Engineer: The target is a solute-binding protein family 3/N-terminal domain-containing protein from Gammaproteobacteria.

Target sequence: MLPSLRALLGASLFCVLSSAALAEEPPLRIASDVPFPPYEMLTADGEFTGFEVELVNAICERMQRRCEWQAQSFDGIIPGLLARKYDIIASSMLMTPARQQQVSFAKAYYFNPSVWVGPADRPLEVDEQADLSGKRIGVQRASVQDDYVTATHPEADIRRYTTVDTVAVDMQAGRLDLIFANLPQAQALLLDDAAYAIQGEPVRGPEAIFGKGTSAAFRKRDTALVEAFNRGLDEVMANGTYDEIMQRYFDYDIRPTE

Starting binder: MPPQVKFYKIPAELRENIRKQIRKFVKKFEEKHGVKVDIVWVYPESPNRYQGLLIDSDGKPYRVKMKLKKDGKLEIKES

Computed backbone of the complex, before any changes:
């Protein structure tokens, strides 16, 4: 008597149908305007790479989602998102108020700070409470650095230059006591020379002057996706993956303010 | 095989000179580090200063900084 063999086959068929209902989600489609080294670039094989690409791919891993990259010119990149040609923009996009009206951003994931630079052998304690009366401070005219120094140290002798190169020339000639510049520019112009050093802490705020930084952009209705992305970002920042990626691309701290 | 050299916002008149000098540097770099560099991205930092990302066959990036001298020589340093 073997009447039970056909019942086992029925249960197996039901389990197969249940397993089919657990199929993987479709990949998230990510648009980027390449090239923009070192943030987004192509390998020799034409695959996406760079700091932002590696970071977002690590976030996708934490979200347990496959992510696929596609090229899109920057001038059409927000319209393409709104038209649902892709799901995410990851293209070194600053979180400006105008853009925040059109799209939702994740939490900022990188930020280029500004730094005070002066002679290494005569360090100054520079912060917002320092009295810089009589100090000659160089900034690029109409920059966020100009705005910051003007707002926080109006007592200083603020010297405004058309280009940051000419700020650096005057520093090198001994005509300035300090400059205040974007960190990559300071590194290019002065900080590869041991005669100069960063003074005090890098400056990242206030947001009203420097903005929120850079992050990925999403359609405003995709709130669950933004929340999942933010959780993945928090994990990548907490578990050391962010720092590992950052160190391969930068010799300075590009982490966001908060 | 020498690497591909890609330029982002580098004046066209400088590219051949930069490419030649980067390829010489990469040959020495490959011998020193035991890697194969497939592509180099060259982009501006400030006037007469450039950054490079040497990307090896495993996709690993290596930073270099470059200064273009008045005589056309390119100083290249690992960073």

Analyst: All structures and binding effects here are predicted from computed models, not measured.

Engineer: Give a verdict on S46Y: tighter, looser, or the same binding?

Analyst: About the same, as predicted. S46, on the binder's second strand, rests against L189 in a target helix. Tyrosine gives up that contact and only grazes target A188, so its ring appears to add little. The starting design remains the baseline.

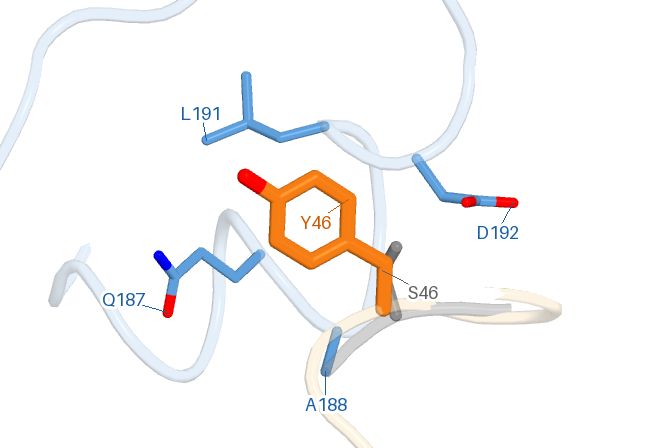
S46Y near target Q187, A188, L191 and D192, with the old binder overlaid on the new pose, the old side chain gray, the new one orange and target residues blue. Here and below, any dashes link polar atoms that lie close in one sampled model; the text goes by what most predictions agree on, which may be fewer bonds.

Engineer: Does S46V leave binding intact?

Analyst: Yes, and it is predicted to improve it. Valine keeps serine's contact with target L189. A compact nonpolar group probably suits that leucine better than a hydroxyl, and valine also favors strands. S46V joins the baseline.

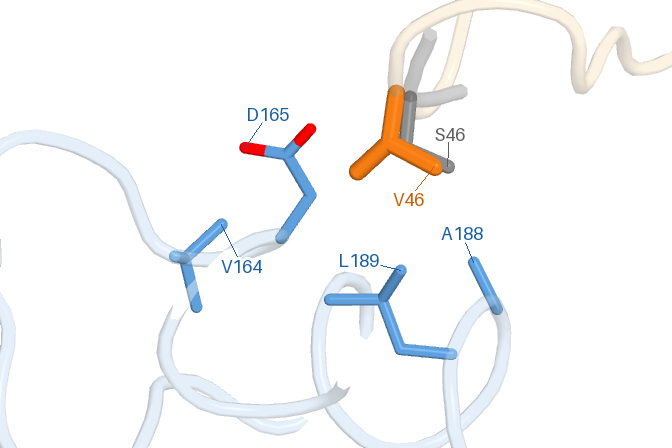
S46V with target V164, D165, A188 and L189.

Engineer: Is binding enhanced by Q4Y?

Analyst: No, predicted binding is diminished. Q4, on the binder's first strand, touches A44 in a target loop. With tyrosine the complex cannot be modelled reliably, so the cause is unclear.

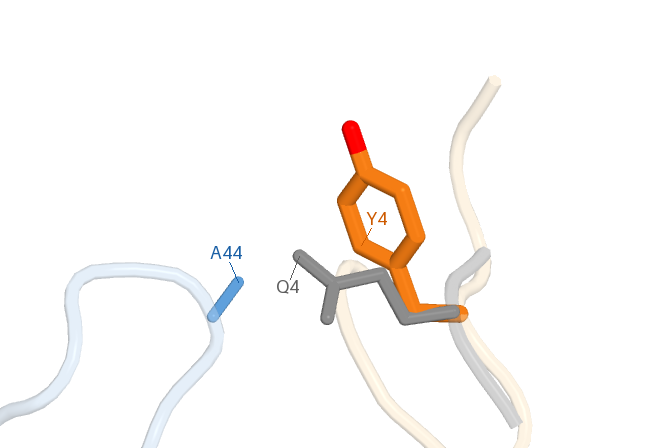
Q4Y with target A44.

Engineer: Should L53K be considered a gain-of-binding edit?

Analyst: No, it loses a great deal of predicted binding. L53, on the binder's third strand, sits against target P38, M41 and Y249. The lysine variant has no dependable placement, but a charge would plausibly be costly in this largely nonpolar patch.

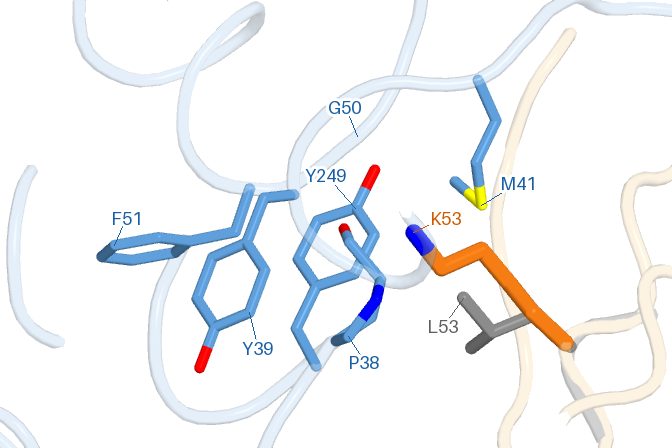
L53K overlaid on the earlier design's pose, with target P38, Y39, M41, G50, F51 and Y249.

Engineer: Could R63F cost the binder some of its grip?

Analyst: Yes, the predicted grip loosens sharply. R63, on the binder's fourth strand, hydrogen-bonds to the backbone of target Q247 and F250 and lies along R248 through D251, where a helix gives way to a loop. Phenylalanine's side chain cannot donate hydrogen bonds, which may matter, though its own position is uncertain.

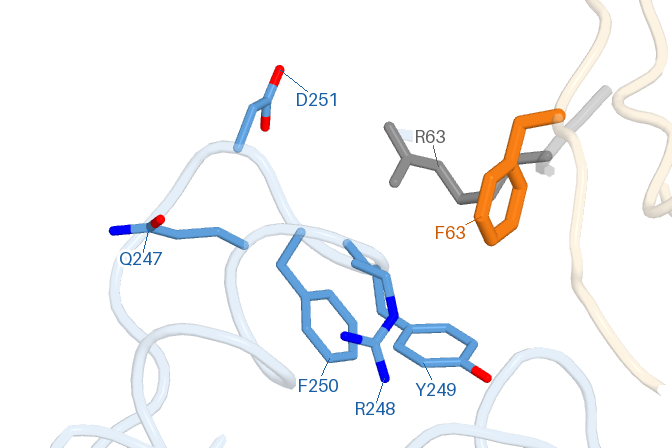
R63F with target Q247, R248, Y249, F250 and D251.

Engineer: And your verdict on R63Y?

Analyst: Much looser in the prediction, again without a trustworthy bound arrangement. A hydroxyl on the ring does not seem to replace arginine's backbone bonds. I infer that this site prefers a long, flexible donor, perhaps helped by a positive charge near target D251.

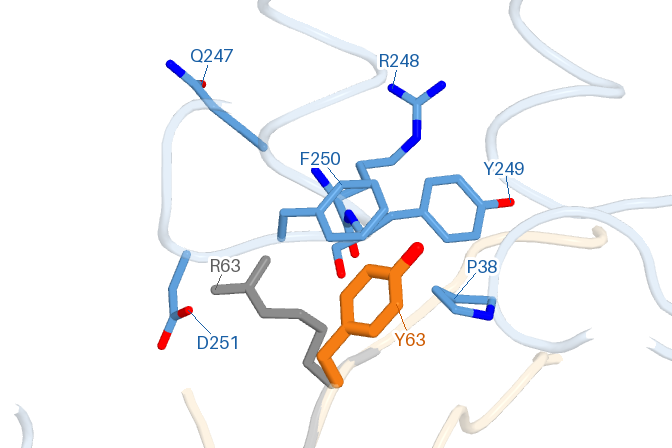
R63Y overlaid on the earlier design's pose, with target P38 and Q247 through D251.

Engineer: Does binding survive Q4L intact?

Analyst: No, it is predicted to suffer. Leucine touches target A44 just as glutamine does, so the contacts don't explain the loss. Since tyrosine also fares worse, this position may prefer a flexible polar residue. Q4 stays.

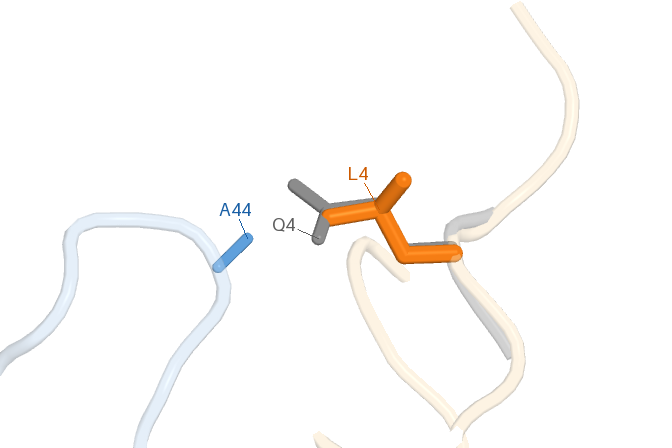
Q4L with target A44.

Engineer: Does E45I enhance binding?

Analyst: Yes, predicted binding is greatly enhanced. E45, on the binder's second strand, leans on target A188. Isoleucine keeps that contact and reaches P184 too. Alanine and proline offer nonpolar surface, which likely suits a hydrocarbon side chain better than a carboxylate. The baseline is now S46V+E45I.

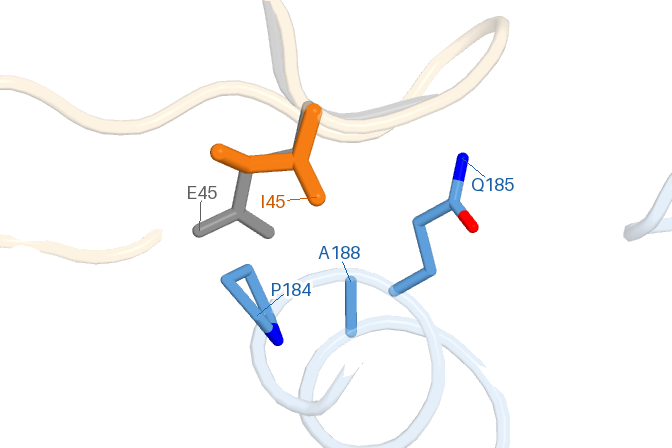
E45I with target P184, Q185 and A188.

Engineer: Does L53H count as a gain of binding?

Analyst: No, it is computed to be about neutral. Histidine meets the same target residues as leucine: P38, M41 and Y249. Elsewhere, binder P47 picks up target D165, and binder R63 gains a hydrogen bond to the backbone of target F250. Unlike lysine, histidine is usually uncharged, which may be why it is tolerated. The baseline keeps leucine.

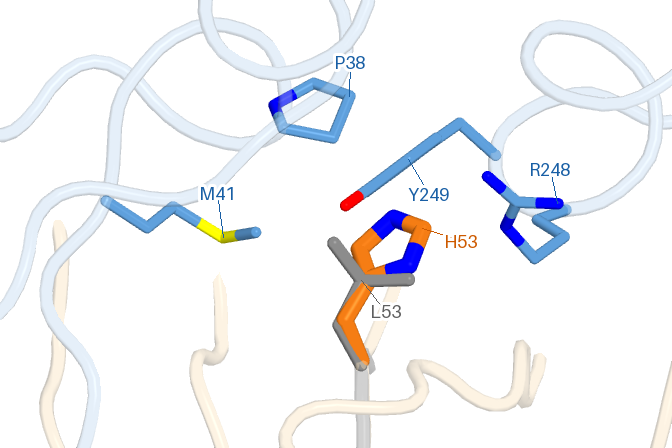
L53H with target P38, M41, R248 and Y249.

Engineer: Could W41Q weaken the grip?

Analyst: Yes, the predicted grip loosens severely. W41, on the binder's second strand, covers target P35 and M41 and hydrogen-bonds to the backbone of target L42. The glutamine variant's placement is unreliable. Glutamine can form hydrogen bonds, but presumably cannot replace the broad aromatic face.

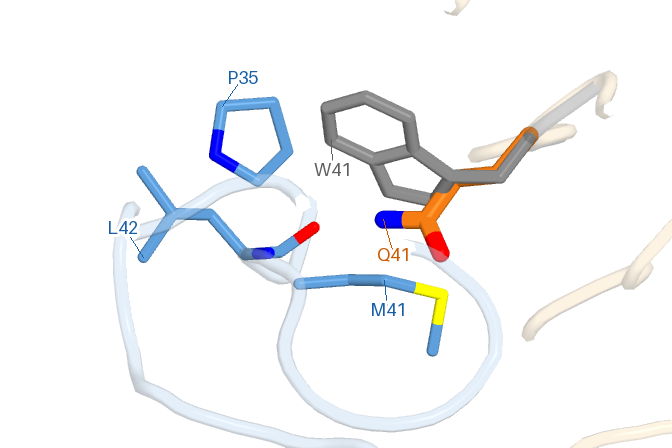
W41Q overlaid on the earlier design's pose, with target P35, M41 and L42.

Engineer: Tighter, looser, or the same with W41Y?

Analyst: Predicted looser, though less drastically than with glutamine. Tyrosine retains tryptophan's contacts, including the backbone bond, and also touches target P37 and L42. The contacts alone don't account for the drop; tryptophan's larger ring system may simply fit better. W41 stays.

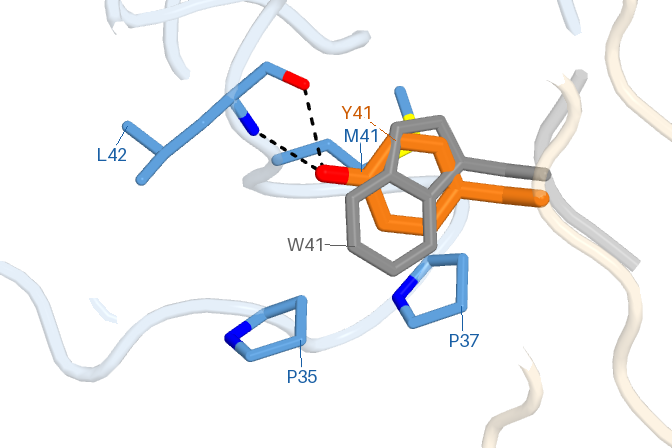
W41Y with target P35, P37, M41 and L42.

Engineer: Does R49E leave binding intact?

Analyst: No, it badly impairs predicted binding. R49, on the binder's third strand, hydrogen-bonds to the backbone of target A188. Glutamate still touches A188 but loses the bond. It may also be repelled by target D192, which forms a salt bridge with R49 in the starting design.

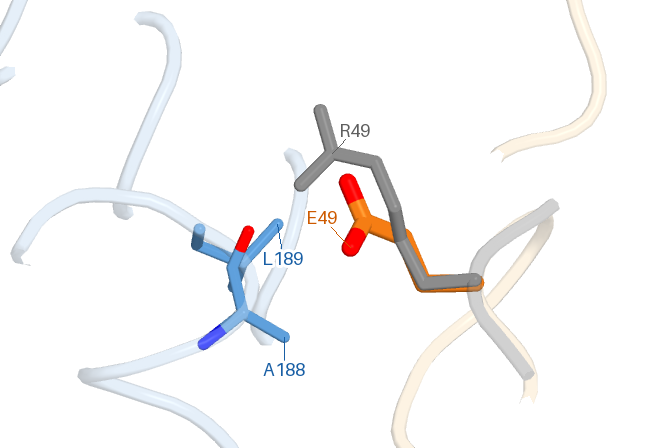
R49E with target A188 and L189.

Engineer: Is binding enhanced by I39A?

Analyst: No, it is strongly diminished in the prediction. I39, on the binder's second strand, nestles against target T43 and A44, whereas alanine holds no lasting contact, probably because it is too short. Farther away, binder I45 loses target P184 and binder K65 gains target D192, hinting that the whole binder shifts.

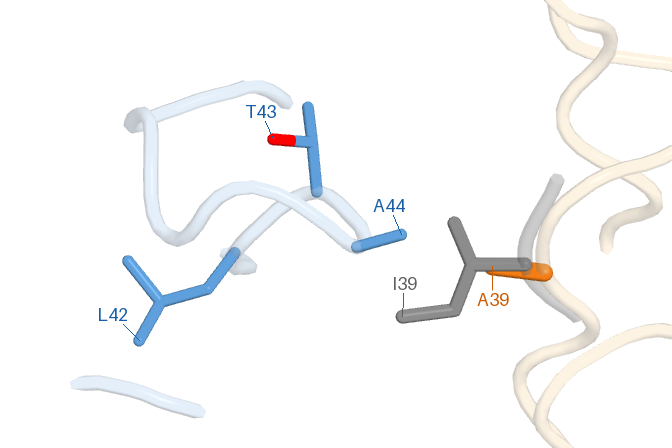
I39A with target L42, T43 and A44.

Engineer: Should Y8E be considered a gain-of-binding edit?

Analyst: No, the predicted loss is large. Y8, on the binder's first strand, lies against target P35, F36 and P37. Glutamate keeps the prolines but loses F36. These nonpolar rings likely favor an aromatic partner and offer a charge little compensation.

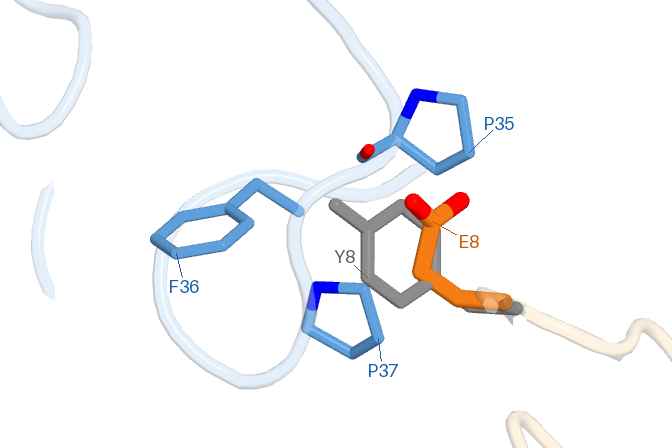
Y8E with target P35, F36 and P37.

Engineer: Could L53I cost some grip?

Analyst: No, the predicted grip tightens. Isoleucine touches target P38, M41 and Y249 just as leucine does, so no new partner explains the gain. It stays uncharged, and its branching near the backbone may steady the strand or fit more snugly. The baseline becomes S46V+E45I+L53I.

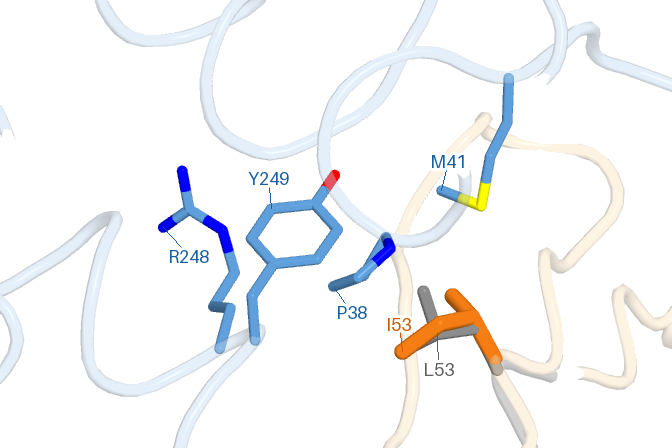
L53I with target P38, M41, R248 and Y249.

Engineer: What is the verdict on I39A in this baseline?

Analyst: Predicted looser, though less severely than before. Alanine keeps target A44 but loses T43. Binder Q4 gains target A44 and binder W41 gains target P37, without making up the difference. Both backgrounds suggest that isoleucine's bulk matters, so I39 stays.

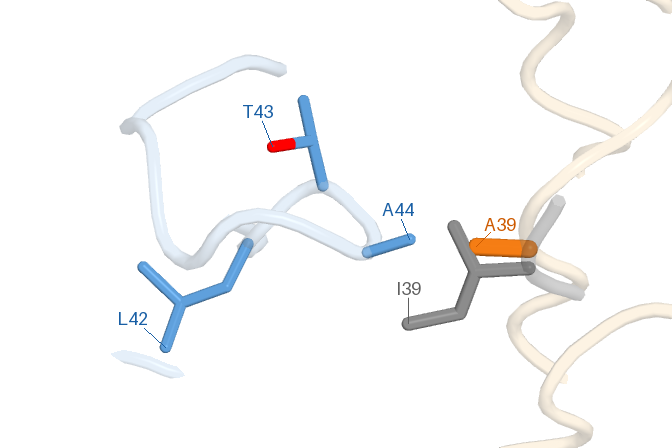
I39A in the baseline carrying L53I, with target L42, T43 and A44.

Engineer: Which candidate is best overall?

Analyst: S46V+E45I+L53I, with a confidently modelled interface and far better predicted binding than the start.

Final binder: MPPQVKFYKIPAELRENIRKQIRKFVKKFEEKHGVKVDIVWVYPIVPNRYQGILIDSDGKPYRVKMKLKKDGKLEIKES

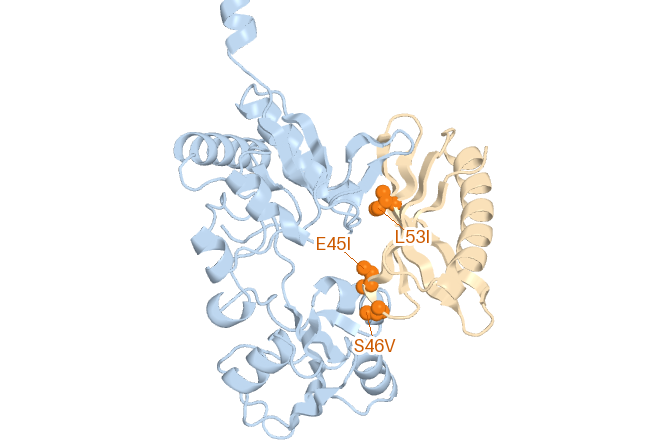
The whole final complex, with the target pale blue, the binder pale orange and the side chains changed by E45I, S46V and L53I as orange spheres.

Engineer: What does this target want from a binder?

Analyst: The predictions favor aromatic and branched nonpolar side chains across the binder's strands. Y8 and W41 cover the target's proline-rich loop around P35, with W41 also bonding to the L42 backbone. I39 meets target T43 and A44, while I53 sits against target P38, M41 and Y249. On the helical side, I45 and V46 suit target P184, Q185, A188 and L189, and E45I brings the largest predicted gain.

They also favor arginine at binder positions 49 and 63, bonding to the target backbone at A188 and Q247. Binder Y43, P47 and P61 add contacts, and K65 forms salt bridges with target D192 and D251, but no candidate tests those positions.

The edits to avoid, by these predictions, are glutamate at binder positions 8 or 49, lysine at 53, aromatic rings at 63, smaller side chains at 39 or 41, and leucine or tyrosine at 4.